Side-chain edits in a nanobody against an ABM domain-containing protein

A loop leucine of the target, an ABM domain-containing protein from Gammaproteobacteria, sat at the center of this site, where the nanobody's CDR1, CDR3 and framework converged on it. On one side lay a strand, and on the other a methionine-rich helical surface.

Target sequence: MSYQLLVEFNVKPEKLADFVEIMQGAKSAIAGAAGCNGVQVLVSEDQPNKIVLSEHWATKEQHEDYAEAMRASGAMDKMAEFLQELPVSETFLIR

Starting nanobody: QVQLVESGGGLVQAGGSLRLSCVVSGSISSIVNYGWYRQAPGKQRELVAAILDDGFTLYVDSVKGRFTISKDNAKKTVYLQMNSLKPEDTADYFCNLRSRGYGPIDVWGQGTQVTVSS

Predicted complex (target, then binder):
């Protein structure tokens, strides 16, 4: 069953421009992954430091395989430097 | 209700290692992210490392390559392996859990002290 994953980041104000650029790179990588049916980088209109990475996956397994590969590579290891707080994740079933 | 209990802090010489543990008790939603923060004397609490529900890990530059966050879902435990410790790593270390399942959840442990002597 396909699903949408939302990962909400709260970004340090002085690092926002750099973080958005990193998220465009993440968007490109995710879009090329097996099982990805779409990805968007969303910026809150009222809270400019609040960024959401929204990912559409055909299966949970394909998403998990991608996440493991990225973790093993260390490609995103520096992202905590940009954050004020721990990200929040939520998944939704797509009807 | 969810509780976090940290352990594993202590005094260690520079270059040494410690492993912090954070044991989770209570019922949690299926999607949970964990973080380790630290607070040095006179400083604000800062996020050091995170592990997301899907296993994705994040680190601040100052600890990358030296610290490793991991989790054991069966034991409901989150770890911070700290290698090549420096005096600058001296701080109170706090475990944090965030989730949005049945409403916003943001839970903190009591902290564990790490002191790195030169």
């Amino acid at each position: 069953m396909s699903y949408q994953l939302l990962v909400e980041f709260n970004v340090k104000p002085e690092k926002l421009a750099d973080f958005v650029e990193i998220m465009q790179g993440a968007k490109s990588a995710i879009a090329g992954a097996a099982g990805c049916n779409g990805v968007q980088v969303l910026v809150s209109e009222d809270q400019p430091n609040k960024i959401v990475l929204s990912e559409h996956w055909a299966t949970k397994e394909q998403h998990e395989d991608y996440a493991e590969a990225m973790r093993a590579s260390g490609a995103m290891d520096k992202m905590a430097e940009f954050l004020q707080e721990l990200p929040v994740s939520e998944t939704f079933l797509i009807r | 209700q969810v509780q976090l209990v940290e352990s594993g802090g202590g005094l260690v010489q520079a270059g040494g290692s410690l492993r912090l543990s954070c044991v989770v008790s209570g019922s949690i939603s299926s999607i949970v992210n964990y973080g380790w923060y630290r607070q040095a004397p006179g400083k604000q609490r800062e996020l050091v490392a995170a592990i997301l529900d899907d296993g994705f890990t994040l680190y601040v530059d100052s600890v990358k390559g030296r610290f490793t966050i991991s989790k054991d879902n069966a034991k409901k435990t989150v770890y911070l392996q700290m290698n090549s410790l420096k005096p600058e790593d001296t701080a109170d270390y706090f475990c944090n859990l965030r989730s949005r399942g049945y409403g916003p959840i943001d839970v903190w442990g009591q902290g564990t002290q790490v002191t790195v002597s030169s």

That leucine was target L86. Numbering runs sequentially along each chain and follows no antibody scheme. All structures and effects described here came from computation, and none from experiment. Every edit was made in the binder, and each mutant was compared with the parent sequence, meaning the best design up to that point.

1. G35→S added a small polar side chain in CDR1, where the glycine had only grazed target L86. Predicted affinity fell sharply. The mutant could not be placed reliably on the target, so there were no new contacts to inspect, but there may have been no room for a side chain so near L86.

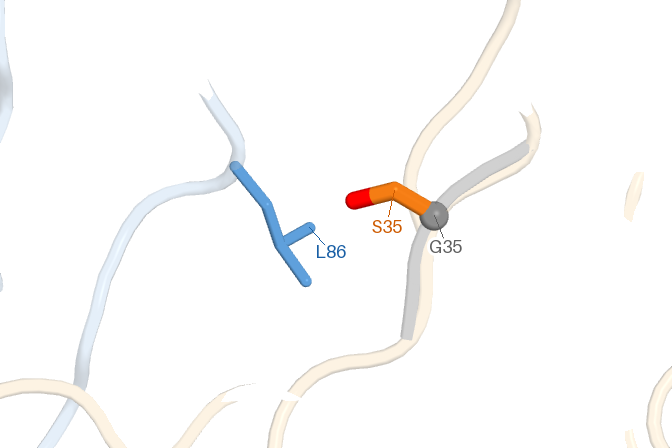
G35→S overlaid on the parent pose near target L86, with the old residue gray, the new one orange and the target blue. Dashes in these pictures mark polar contacts in a single prediction; the description keeps to bonds found in a majority of the models.

2. L52→G removed a CDR2 side chain that rested against target P87. This was computed to be strongly unfavorable, and no dependable binding mode emerged. The leucine probably supplied a needed nonpolar contact with the proline ring, and glycine may also have loosened the loop.

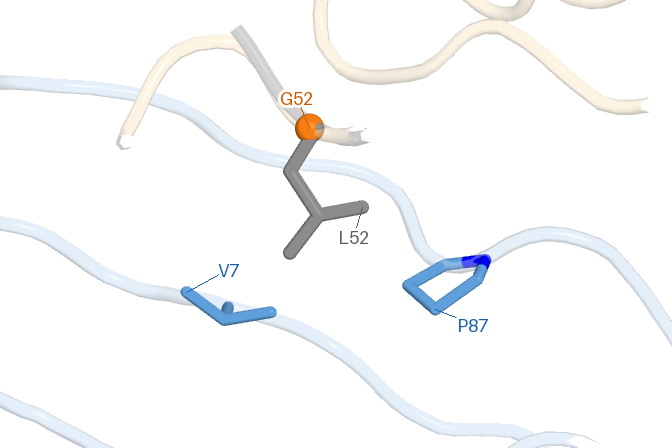
L52→G overlaid on the parent pose, with target V7 and P87.

3. I31→L/G35→V/L58→H changed two CDR1 residues, beside target S89 and L86 respectively, and a CDR2 leucine that touched target M79, A80 and P87. Predicted affinity was far lower, and the pose was uncertain. Crowding at position 35 would fit the first mutant, though the three edits could not be separated.

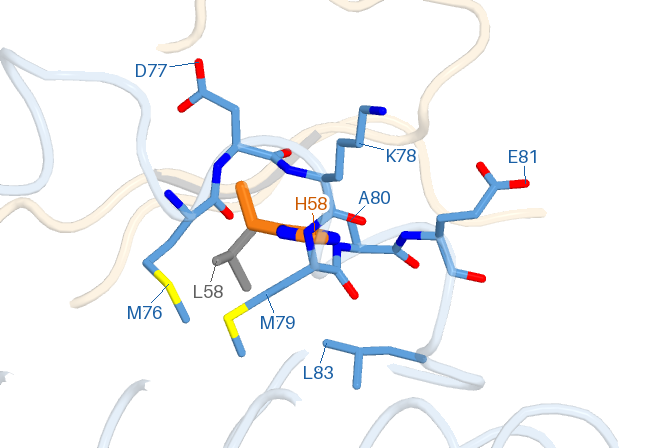
L58→H overlaid on the parent pose, near target M76, M79 and A80.

4. G35→K/F56→M/L97→V replaced two residues at the fringe of target L86, in CDR1 and CDR3, along with the CDR2 phenylalanine lying against target M70 and M76. The set was computed to be highly unfavorable and gave no trustworthy complex. Losing G35 was again a plausible cause, so little could be concluded about the other edits.

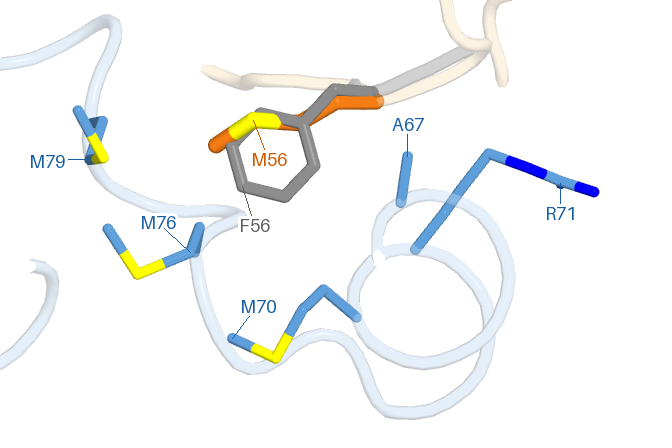
F56→M overlaid on the parent pose, near target A67, M70 and M76.

5. L58→M exchanged the CDR2 leucine over target M79, A80 and P87 for a longer, unbranched side chain. Predicted affinity rose, and this mutant became the parent sequence. Methionine kept the same partners, perhaps fitting them better through its flexibility. Nearby, binder D61 lost its salt bridge to target K78 and settled against E81.

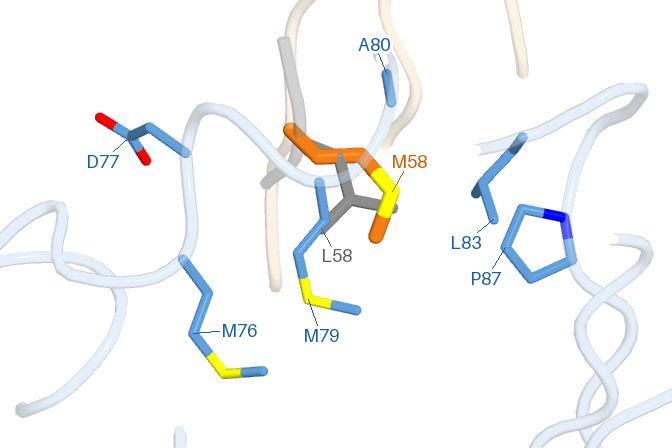
L58→M among target M79, A80 and P87.

6. R98→K altered a CDR3 arginine that formed a salt bridge with target E85, hydrogen-bonded to the L86 backbone and lay along L86 and V88. Predicted affinity was essentially unchanged, so the parent sequence stayed. Lysine retained everything except the hydrogen bond, which suggested that this bond was dispensable.

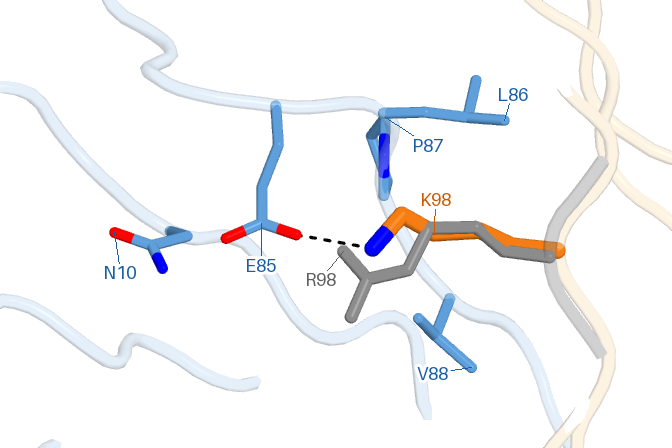
R98→K beside target E85, L86 and V88.

7. I31→T/R98→K/P104→L combined that lysine with edits to the isoleucine touching target S89 and to a CDR3 proline without a lasting target contact. The combination was computed to be about neutral and was not kept. Binder T31 added a hydrogen bond to target T91, and K98 held the salt bridge. Binder F56 and T57 reached target M79 and R71 respectively, while binder D54 lost a backbone hydrogen bond to R71. The added contacts thus brought no net gain.

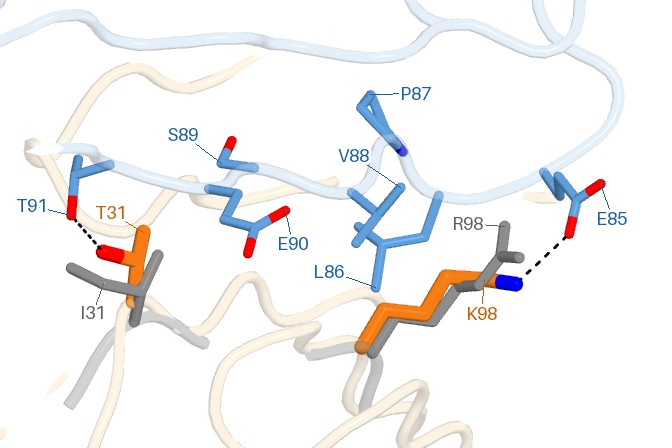
R98→K and I31→T along target E85 through T91.

8. R100→Y put an aromatic ring in place of the CDR3 arginine that paired with target E8 and leaned on V88 and E90. Predicted affinity fell steeply. Tyrosine kept those neighbors but offered E8 only a hydrogen bond, and binder I31 and N33 lost contact with target S89. New salt bridges on the helical side did not compensate, so this acidic patch probably needed a positive charge.

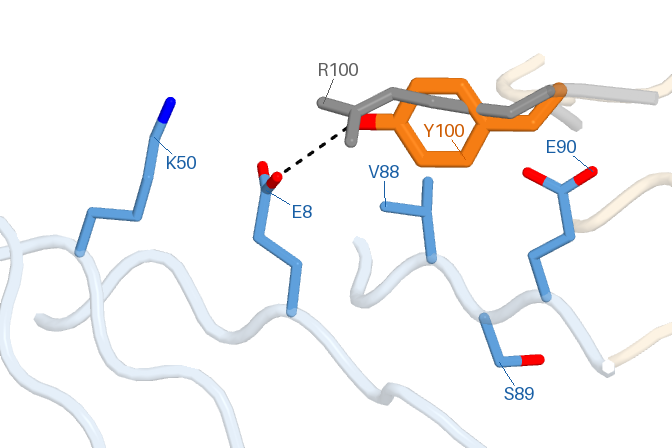
R100→Y near target E8, V88 and E90.

9. R98→M substituted a long, neutral side chain for the arginine that engaged target E85, L86 and V88. The edit was computed to be very unfavorable, leaving no reliable pose. Since lysine had been tolerated, the likely missing piece was the charge facing E85.

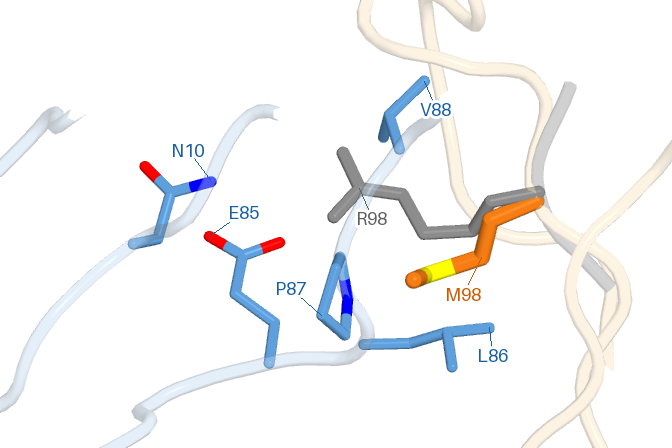
R98→M overlaid on the parent pose, with target E85, L86 and V88.

10. I31→T/F56→I/R98→K revisited the residues facing target S89 and E85 and also replaced the ring against target M70 and M76. Predicted affinity was higher, and all three edits were carried forward. Binder I56 touched both methionines and added target A67, binder T31 hydrogen-bonded to target T91, and binder K98 kept the salt bridge. Comparison with mutant 7 pointed to a better fit at position 56, although that edit was never tested alone.

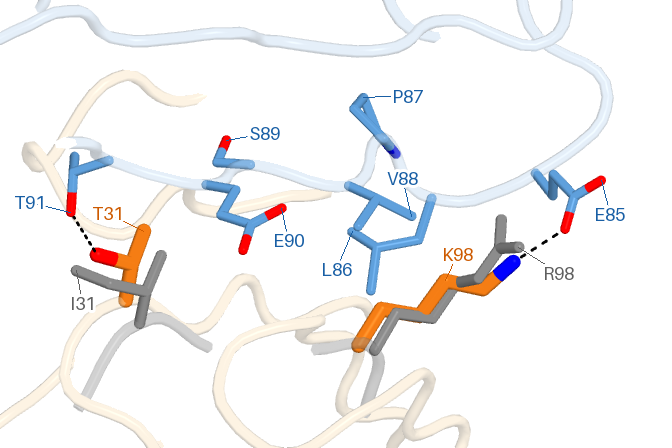
R98→K and I31→T with target E85, L86, S89 and T91.

11. T31→S/M58→L/R100→Y changed the threonine at target S89 and T91, the methionine on target M79 and A80, and the arginine paired with target E8. Predicted affinity was much lower. The serine made no persistent contact, the leucine touched target M76, M79, A80 and P87, and the tyrosine again lacked the salt bridge. Given mutant 8, the tyrosine alone might have accounted for the drop.

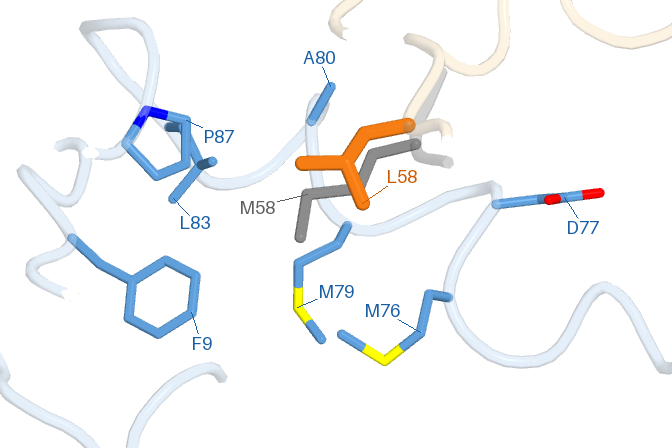
M58→L among target M76, M79, A80 and P87.

12. I56→T placed a smaller, polar residue where isoleucine met target A67, M70 and M76. A large fall in predicted affinity followed. Threonine touched target R71 and M76 but left A67 and M70, and CDR1 lost its contacts with target S89 and T91. A hydrophobic side chain here apparently helped to seat the wider interface.

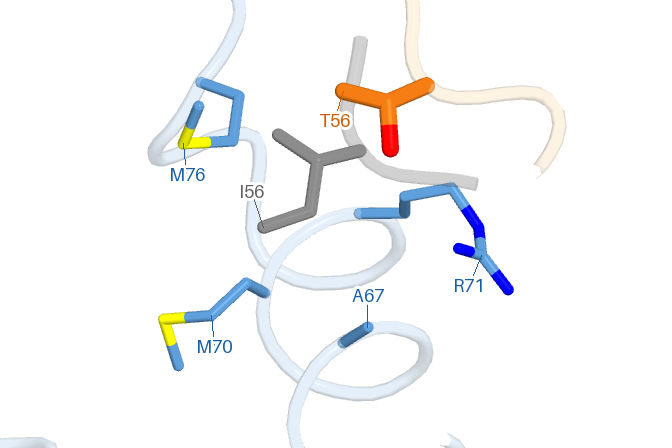
I56→T with target A67, M70, R71 and M76.

13. D53→F replaced a CDR2 aspartate that had no stable contact with the target. The edit was computed to be favorable and entered the parent sequence. The ring reached target L5, H63, S89 and T91, while binder Y59 eased away from target D77 but kept their backbone hydrogen bond. The gain probably came from burying surface between the target's strands and helix.

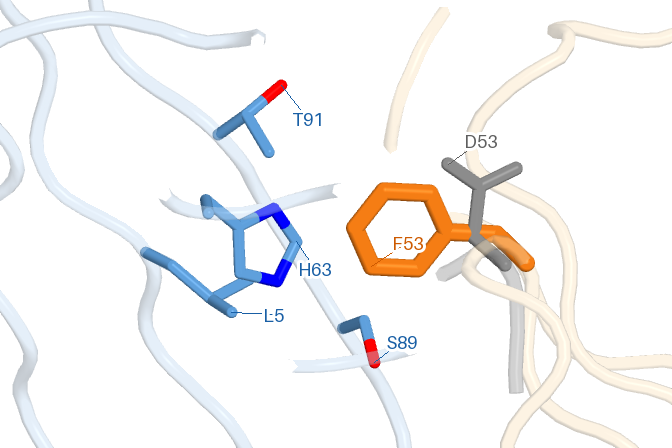
D53→F with target L5, H63, S89 and T91.

14. D54→N neutralized a CDR2 residue that hydrogen-bonded to target H63 and sat against H63 and A67. Predicted affinity hardly moved, and the aspartate was retained. Asparagine made the same contacts, implying that they did not depend on a negative charge.

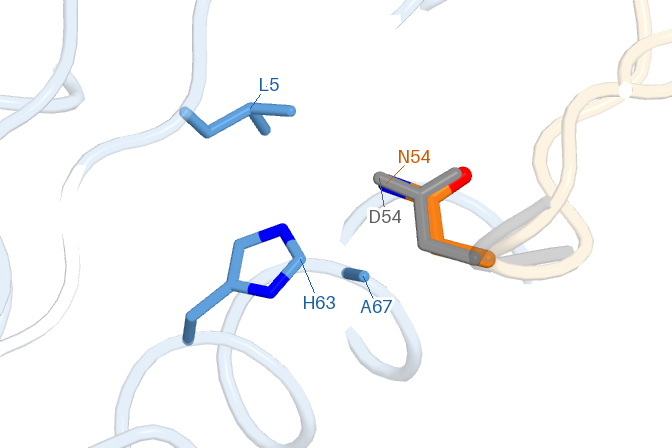
D54→N beside target L5, H63 and A67.

15. N33→T/F53→L/R100→K changed the CDR1 asparagine that hydrogen-bonded to target S89 and the P87 backbone, the newly added ring, and the arginine at target E8. Together they were computed to be strongly unfavorable. Threonine kept the bond to P87 but not to S89, leucine reached only S89, and lysine preserved the salt bridge. The shorter residues at 33 and 53 were the likelier causes, but neither was isolated.

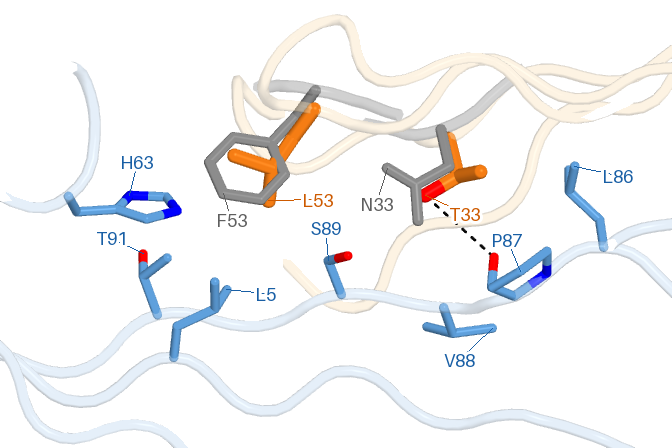
N33→T and F53→L near target L5, H63, P87 and S89.

16. M58→V/Y59→W/L97→N altered the methionine on target M79 and A80, the CDR2 tyrosine bonded backbone to backbone with target D77, and the leucine skimming target L86. Predicted affinity fell a long way. The new residues largely kept those contacts, although binder K64 lost touch with target D77 and K78. The contacts did not readily explain so large a loss.

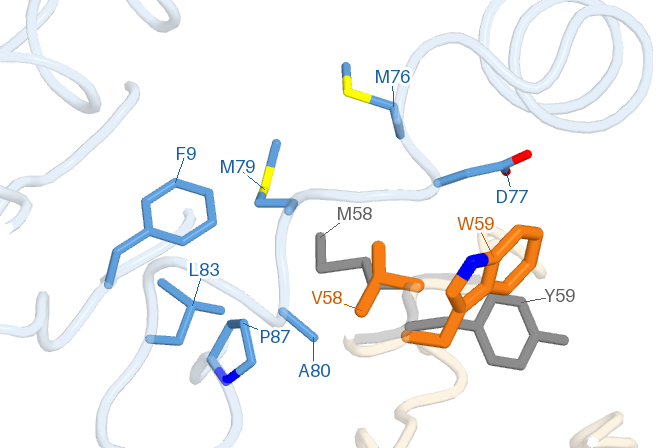
M58→V and Y59→W near target M76, D77, M79 and A80.

17. L97→I moved the branch point of the CDR3 side chain at the edge of target L86. This was computed to be roughly neutral and was not adopted. Isoleucine made equally faint contact, consistent with a peripheral position that accepted either nonpolar shape.

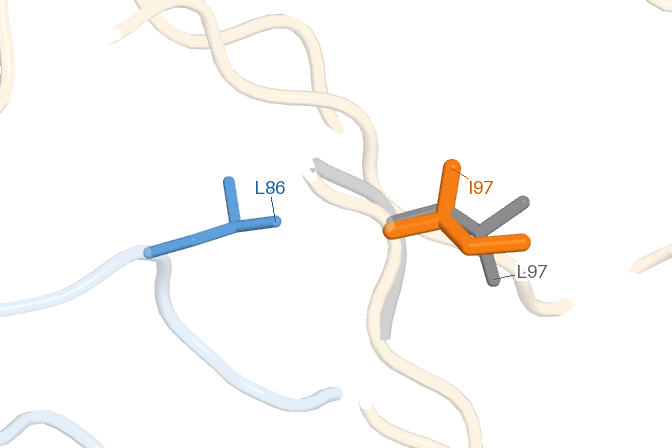
L97→I beside target L86.

18. T31→S removed a methyl group from the CDR1 residue resting on target S89. Predicted affinity stayed about level, and threonine remained. Serine only brushed target S89, E90 and T91, so close contact here seemed to contribute little in this parent sequence.

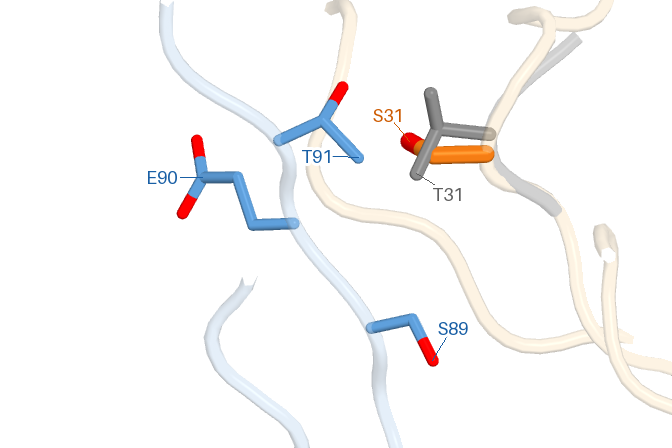
T31→S with target S89, E90 and T91.

19. K98→R restored the original residue where lysine paired with target E85 and lay along L86 and V88. There was no appreciable change in predicted affinity, and lysine was kept. Arginine regained the hydrogen bond to the L86 backbone, again suggesting that charge mattered more than this bond.

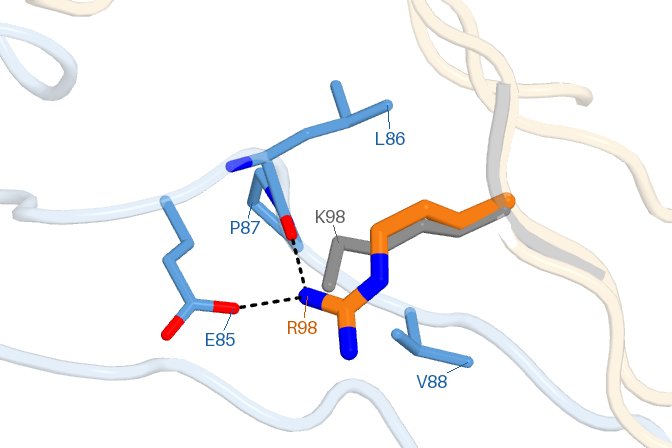
K98→R with target E85, L86, P87 and V88.

The best design overall was mutant 13, which carried I31→T/D53→F/F56→I/L58→M/R98→K. Its predicted affinity was far higher than that of the starting nanobody, and its interface was modelled with confidence.

Final sequence: QVQLVESGGGLVQAGGSLRLSCVVSGSISSTVNYGWYRQAPGKQRELVAAILFDGITMYVDSVKGRFTISKDNAKKTVYLQMNSLKPEDTADYFCNLKSRGYGPIDVWGQGTQVTVSS

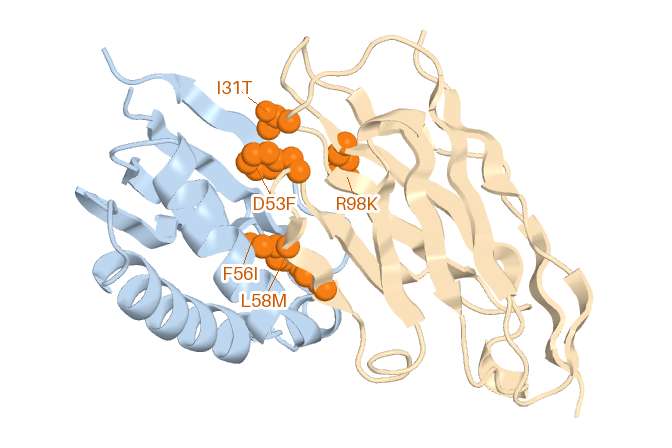
The final complex, with the target pale blue, the binder pale orange and side chains that differ from the start as orange spheres.

The predictions favored a binder with positive charges at 98 and 100, facing target E85 and E8. Lysine and arginine served equally at 98, while arginine was the supported choice at 100. In CDR2 they favored hydrophobic side chains: leucine at 52 against target P87, phenylalanine at 53 across target L5, H63, S89 and T91, isoleucine at 56 against target A67 and M76, and methionine at 58 over target M79 and A80. Binder N33 and Y37 supplied hydrogen bonds to the target backbone around L86, though neither was tested alone. Conservative edits were tolerated at binder positions 31, 54 and 97.

The predictions argued against replacing binder G35, removing the charge at 98 or 100, stripping the side chain from 52, or putting a small polar residue at 56. Shortening 33 or 53 also looked risky, on the weaker evidence of a combined mutant.